Researcher: The target is a Microbacteriaceae protein containing a regulator of ribonuclease activity B domain: MTDEYTRRLASQFAVDRTQIDNRRILGDDLSRLREVEHFASFPTDDDAQAAVRELERLSFRCSTMSTSSSHVMCAVRLDAVDEESARYFVRAVTAIVDAHAGDYDGWGAPVVTARRPLVVVPDSPDEIRWA

The starting design is a 71-residue minibinder: NPKERARQIVLFMVERVEKKRRNGEPVPEEPFFMSPNLIKEIEEAREEIRKEMGLSEEELNRRMPVILVSQ

Here is the predicted structure of the unmutated complex.
């Protein structure tokens, strides 16, 4: 495992911690399962499809979109999004993506509240911006 | 090419929501969060696609209700 890979993974974990902290503020029940979506890019369609086959063995549902010069994959699986769970699925997806010459582009998931919402409707989505 | 990758990601997300609507499947009403390796490029691509499609901000948010977390 290269020092560069280790640094990229650590950087992703730091960004993920910020996302997870924001989810706590919104009242997300981090231990509940929701569909977590991962995006990655590959230099060729063959690379993307090889990664898809490995991810499907880990129960991801994958889709791809390709042009002549760009190949993007979305991989989806039910996961919790507490920090330990996120470290596991990010490590798993990133390792497969890297093994097939891809670039990991990040993950997202809906916010899931436990039951009756305790959160007052946000004043503005601009504080958690649509980027 | 980061701009092309970002454009494909945005188009993929729009198509995913539209496919669910065509199939009668539930579309998530809760906001997404996405760890942003490409947040600047995604913001730019989203605005370009919004203009190309002739949509207001509100119309695009209904088609792609994603909240990106910046660092």
């Amino acid at each position: 495992m290269t020092d560069e890979y280790t640094r990229r993974l650590a950087s992703q974990f730091a960004v993920d911690r910020t996302q997870i902290d924001n989810r706590r503020i919104l009242g997300d029940d981090l231990s509940r399962l929701r569909e977590v979506e991962h995006f990655a890019s590959f230099p060729t369609d063959d690379d993307a499809q090889a990664a898809v086959r490995e991810l499907e063995r880990l129960s991801f549902r994958c889709s791809t979109m390709s042009t002549s010069s760009s190949h993007v994959m979305c991989a989806v699986r039910l996961d919790a999004v507490d920090e330990e769970s996120a470290r596991y699925f990010v490590r798993a997806v990133t390792a497969i993506v890297d093994a097939h010459a891809g670039d990991y582009d990040g993950w997202g998931a809906p916010v899931v509240t436990a039951r009756r919402p305790l959160v007052v409707v946000p004043d503005s989505p601009d504080e958690i911006r649509w980027a | 090419n980061p701009k092309e990758r970002a454009r494909q990601i945005v188009l993929f997300m729009v198509e995913r929501v539209e496919k669910k609507r065509r199939n009668g499947e539930p579309v998530p009403e809760e906001p997404f969060f996405m760890s942003p390796n490409l947040i600047k490029e995604i913001e730019e691509a989203r605005e370009e696609i919004r203009k190309e499609m002739g949509l207001s901000e509100e119309e695009l948010n209904r088609r792609m209700p994603v909240i990106l977390v910046s660092q």

Where do they meet?

Modeller: The binder's first helix lies across the target's sheet, over Phe39, Met65 and Val72. Its first strand pairs with target Trp107 and Ala109, beside a target helix bearing Gln19 and Arg23. All structures and binding effects are predictions from computer-modelled interfaces, not measurements. Each variant is built from, and compared with, the template, the best design so far.

Researcher: Would Glu43Ala/Val69Leu make a stronger or weaker binder?

Modeller: Neither; predicted binding is comparable. Ala43, in the second helix, gives up a salt bridge to target Arg129, while Leu69, in the second strand, reaches target Trp130. The effects may cancel.

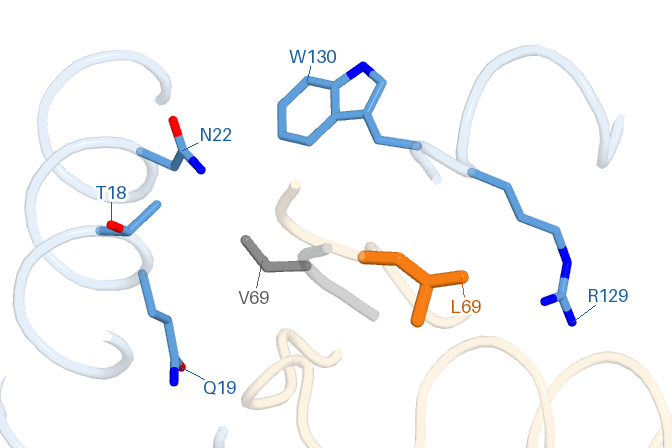
Val69Leu near target Thr18 and Trp130, with the old side chain gray, the new one orange and target residues blue. The close-ups each come from a single predicted structure, whose polar contacts are dashed; the discussion ignores those that don't recur across predictions.

Researcher: Does Phe32Leu/Asn61Ser/Ile67Gly/Val69Ala help or hurt?

Modeller: It hurts predicted binding. In the first strand, Leu32 trades target Pro110 for Phe39 and Gly108. Ser61 and Gly67 lose glancing contacts with target Trp130, and glycine may loosen the second strand, but no single cause is isolated.

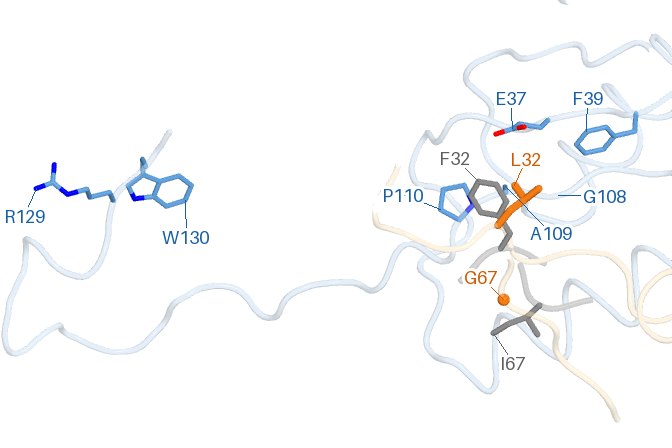
Phe32Leu and Ile67Gly with target Phe39, Pro110 and Trp130.

Researcher: Is Ser70Ala better, worse or a tie?

Modeller: A predicted tie. This binder loop residue merely brushes the target, at Thr18 before and Asn22 after.

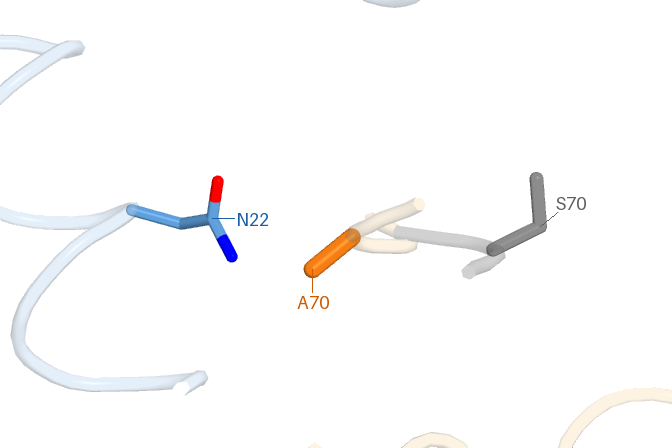
Ser70Ala near target Asn22, with the old binder overlaid on the new pose.

Researcher: Would Ile9Leu/Phe12Val/Phe33Ile/Glu43Pro bind more strongly or more weakly?

Modeller: Neither, by prediction. In the first helix, Leu9 keeps target Phe39, and Val12 keeps Met65 while shifting its other contacts. Ile33, in the first strand, covers less of the target helix but gains a backbone hydrogen bond to Arg23. Pro43 loses the salt bridge to target Arg129.

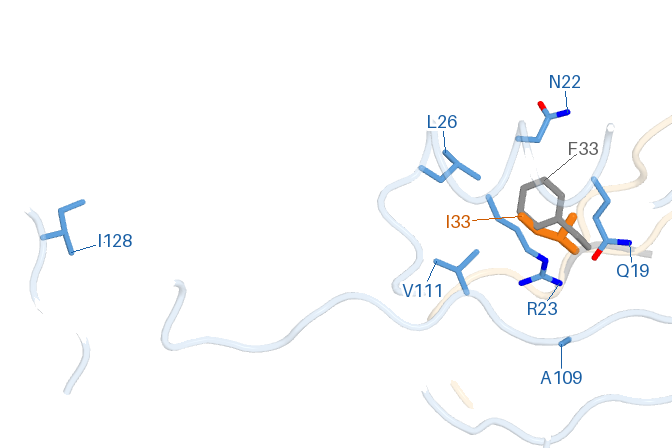
Phe33Ile with target Gln19, Asn22, Arg23 and Leu26.

Researcher: Does Gln8Glu help or hurt?

Modeller: It is predicted to hurt. In the first helix, Gln8 rests against target Met65 and Val72 and hydrogen-bonds to target Ser70. Glutamate loses that bond and the Met65 contact, suggesting that negative charge suits this partly nonpolar patch poorly.

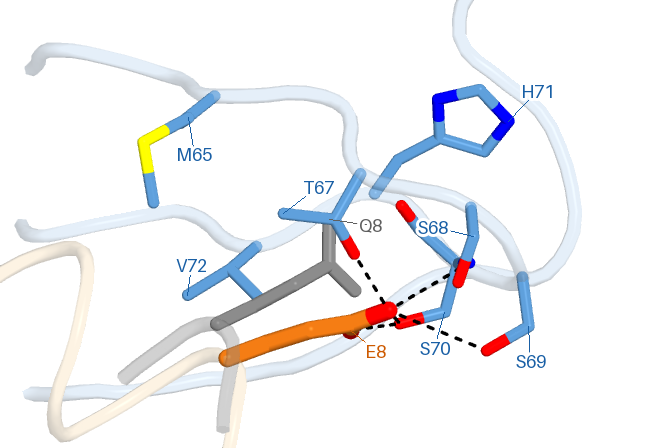
Gln8Glu with target Met65, Ser70 and Val72.

Researcher: How would you tag Phe32Asp/Leu38Ile: better, worse or tie?

Modeller: Worse, as modelled. No reliable binding arrangement emerges, so the new contacts are unknown. Replacing a ring beside target Glu37 with an acid could cost packing and add repulsion, though loop residue 38 changes too.

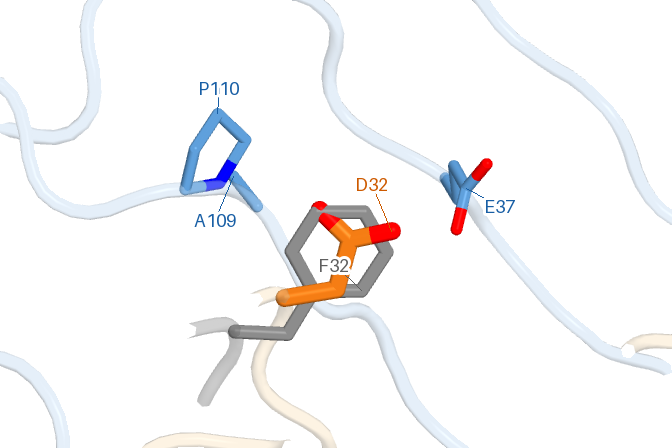
Phe32Asp with target Glu37, Ala109 and Pro110.

Researcher: Would Glu30Gln/Phe33Glu give a stronger or weaker binder?

Modeller: Neither; expected binding is similar. Loop residue Gln30 settles against target Val111. Glu33 loses much of the ring's packing but keeps target Gln19 and Arg23, adding a backbone hydrogen bond to the latter. An aromatic seems unnecessary here.

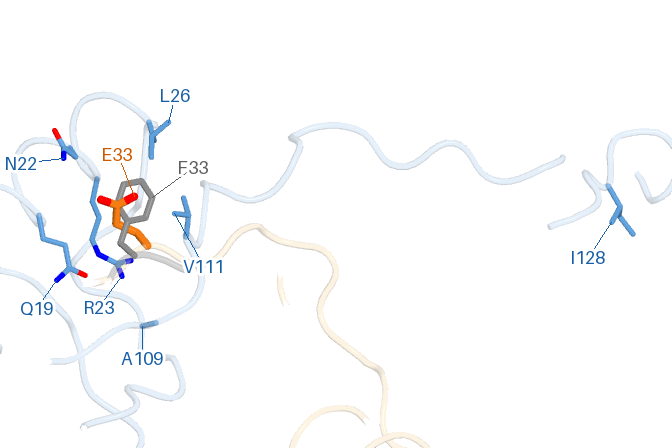
Phe33Glu with target Gln19, Arg23 and Ala109.

Researcher: Does Gln8Leu/Pro36Gly help or hurt?

Modeller: It helps greatly in the prediction and replaces the starting design as the template. Leu8 gives up a hydrogen bond but nestles among target Met65, Thr67, Ser70 and Val72. In the first strand, Gly36 grazes target Gln12, Val15, Asp105 and Gly106, where proline had no stable contact. Nonpolar packing, a freer backbone or both could be responsible.

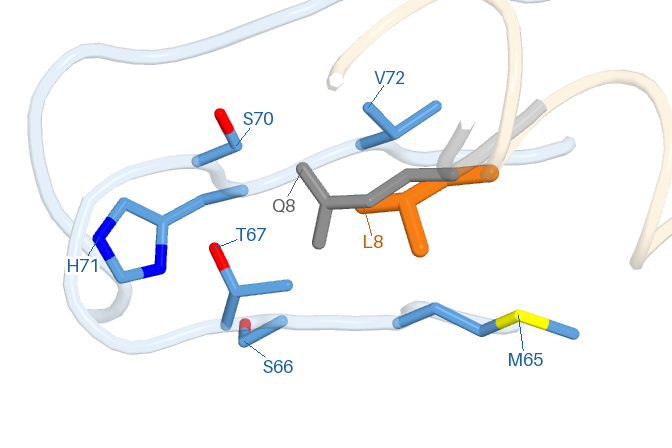
Gln8Leu with target Met65, Thr67, Ser70 and Val72.

Researcher: Is Glu4Ser/Phe32Ile better, worse or a tie?

Modeller: Far worse, by prediction. Glu4, in the first helix, hydrogen-bonds to target loop residues Thr67, Ser69 and Ser70; the shorter serine reaches only Ser70. Ile32 also loses target Glu37 and Gly108, so either mutation could contribute.

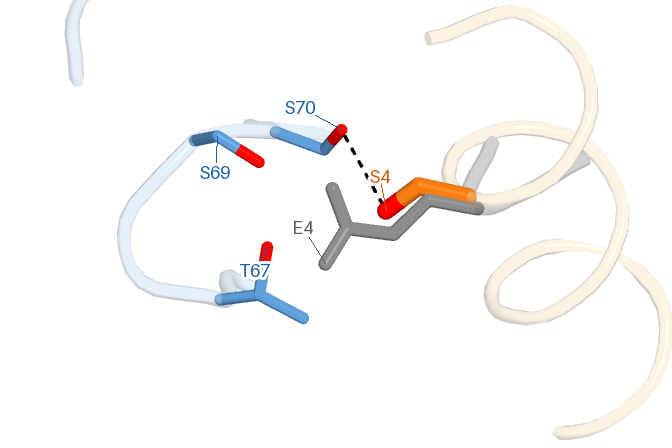
Glu4Ser with target Thr67, Ser69 and Ser70.

Researcher: Would Leu38Lys strengthen or weaken binding?

Modeller: Neither, as computed. This loop position exchanges packing against target Asp105 for salt bridges to Asp103 and Asp105. Binder Arg5 meanwhile loses its own bridge to Asp105, perhaps offsetting the gain.

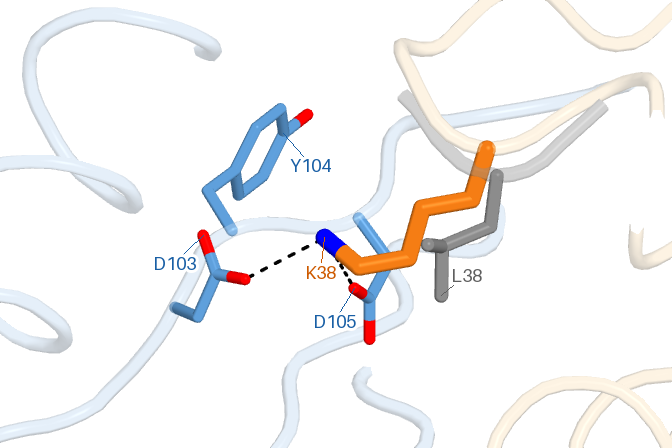
Leu38Lys with target Asp103, Tyr104 and Asp105.

Researcher: Does Phe33Val help or hurt?

Modeller: It helps predicted binding and joins the template. Valine sheds target Asn22, Leu26 and Val111, keeps Gln19, Arg23 and the pairing with Ala109, and adds a backbone hydrogen bond to Arg23. Its preference for strands may contribute. The new bond is no guarantee, since the tied Ile33 and Glu33 variants also have it.

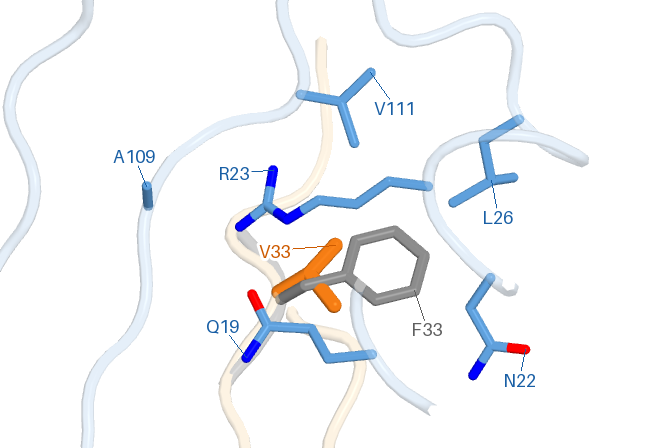
Phe33Val with target Gln19, Arg23 and Ala109.

Researcher: Which tag fits Glu30Gly: better, worse or tie?

Modeller: A tie in the prediction. The loop residue nearly loses target Val111, while binder Pro28 gains target Pro110 and binder Lys20 forms a salt bridge with target Glu35, possibly compensating.

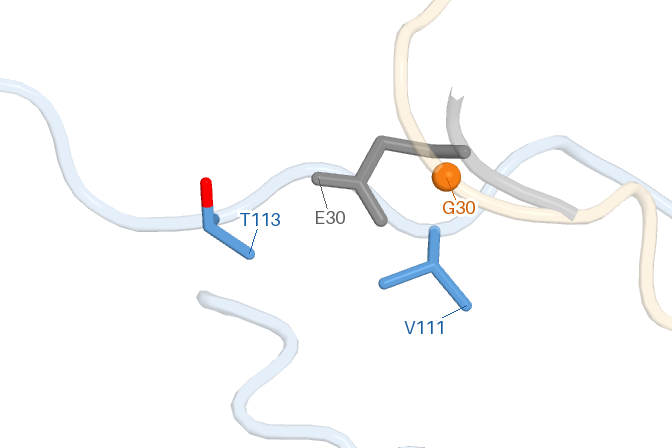
Glu30Gly with target Val111 and Thr113.

Researcher: Would Phe32Leu alone make a stronger or weaker binder?

Modeller: Weaker, as predicted. Leucine keeps target Ala109 and picks up Pro110 but loses Glu37 and Gly108. The flat ring probably spans these target strands better.

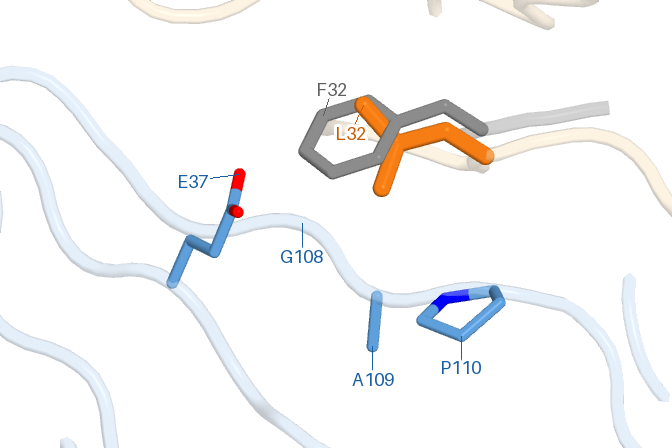
Phe32Leu with target Glu37, Gly108, Ala109 and Pro110.

Researcher: Does Phe12Met help or hurt?

Modeller: Neither, in the model. Methionine loses target Phe39 and Met73 but still covers Ser63, Thr64, Met65, Val72 and Cys74. A flexible nonpolar chain apparently serves here.

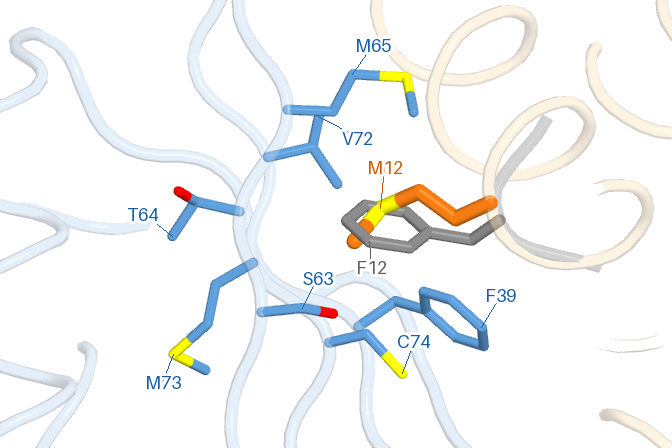
Phe12Met with target Phe39, Met65, Val72 and Cys74.

Researcher: Is Phe32Ile/Met34Phe/Gly36Pro/Gln71Glu better, worse or a tie?

Modeller: Predicted to be far worse. Along the first strand, Ile32 keeps only target Ala109, Phe34 loses target Gly106 and Trp107, and Pro36 only grazes target Val15. Binder Ser35 loses its hydrogen bond to target Asp16, and terminal Glu71 makes no lasting contact. The strand seems to fit poorly, though the blame cannot be apportioned.

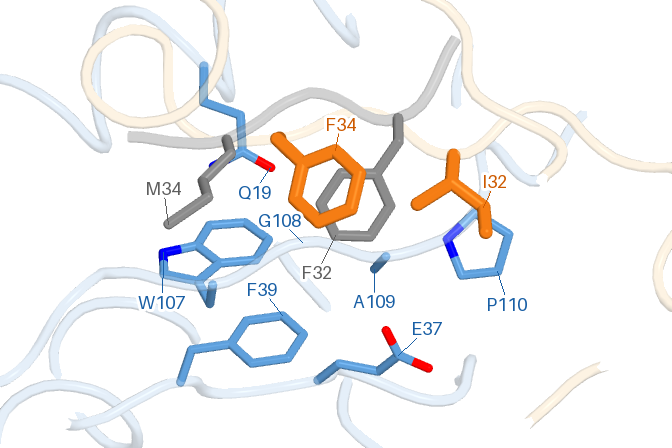
Met34Phe and Phe32Ile with target Glu37, Phe39, Trp107 and Ala109.

Researcher: Would Leu8Lys bind more strongly or more weakly?

Modeller: Neither; modelled binding is comparable. Lysine keeps target Met65, Thr67 and Val72 and hydrogen-bonds to Thr67 and Ser70, bonds that binder Glu4 loses. Its long hydrocarbon stem plausibly stands in for leucine.

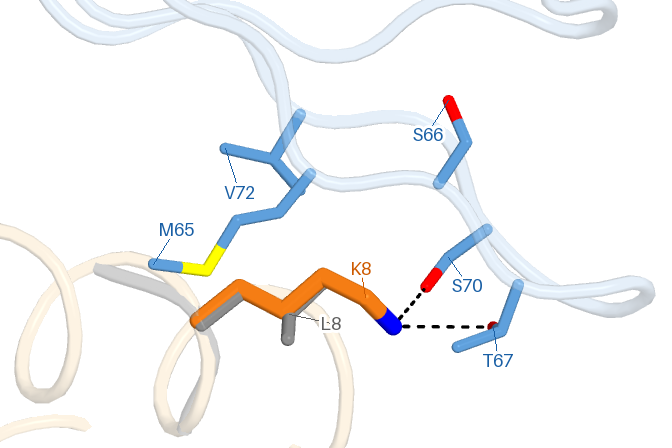
Leu8Lys with target Met65, Thr67, Ser70 and Val72.

Researcher: Does Leu11Met/Arg16Asn/Val33Met/Val69Thr help or hurt?

Modeller: Neither, by prediction. In the first helix, Met11 keeps target Met65, and Asn16 replaces a salt bridge to target Glu37 with a hydrogen bond. Met33 adds target Asn22 and Val111, while Thr69 lets go of target Thr18 and Gln19. Gains and losses may balance.

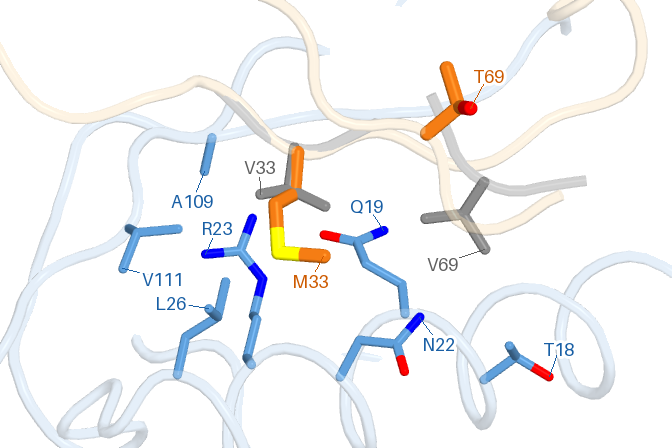
Val33Met and Val69Thr with target Thr18, Gln19, Asn22 and Val111.

Researcher: How would you tag Arg16Ala/Glu30Gly/Val33Gln/Met64Tyr: better, worse or tie?

Modeller: Better, as predicted, and it becomes the template. Gln33 keeps valine's contacts and adds hydrogen bonds to target Asn22 and the Gln19 backbone. Ala16 loses the salt bridge to target Glu37, binder Lys20 gains one to target Glu35, and Tyr64 has no stable target contact. Since Glu30Gly alone ties, Gln33 is a plausible contributor, but its effect is not isolated.

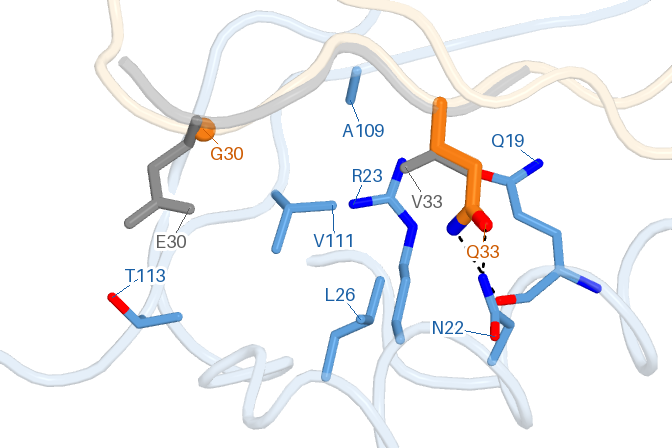
Val33Gln and Glu30Gly with target Gln19, Asn22, Arg23 and Val111.

Researcher: Which design is best overall?

Modeller: That one, carrying Gln8Leu/Arg16Ala/Glu30Gly/Phe33Gln/Pro36Gly/Met64Tyr relative to the start. It is predicted to bind far better than the starting design, with a confidently modelled interface: NPKERARLIVLFMVEAVEKKRRNGEPVPEGPFQMSGNLIKEIEEAREEIRKEMGLSEEELNRRYPVILVSQ

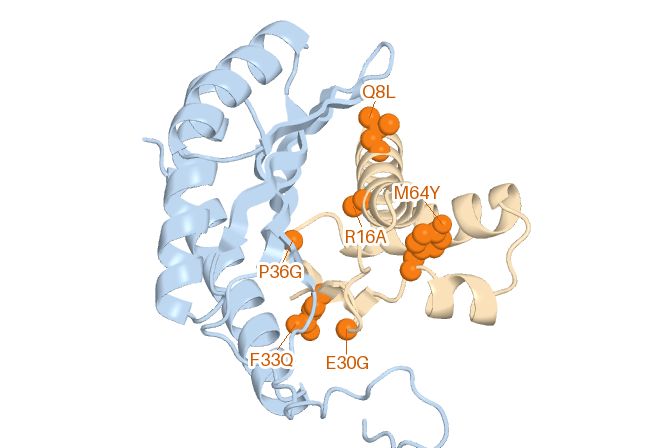
The final complex, with the target pale blue, the binder pale orange and side chains that differ from the start as orange spheres.

Researcher: What does this target want from a binder?

Modeller: The predictions favor a helix that covers the target's nonpolar patch around Met65 and Val72, with leucine or lysine at binder position 8 and phenylalanine or methionine at 12. Polar contacts flank it: binder Glu4 reaches the target's Thr67 loop, and binder Arg5 meets target Asp103 and Asp105.

They also favor a strand paired with target Trp107 and Ala109, carrying Phe32, Met34, Ser35 and Gly36; among these, the evidence is clearest for Phe32. Binder position 33 is more permissive, with valine or glutamine in the best variants.

They argue against replacing Phe32 or putting glutamate at 8. Serine at 4, phenylalanine at 34 and proline at 36 are suspect, though only from combined mutations. An added salt bridge need not improve predicted binding, especially when it displaces an existing one.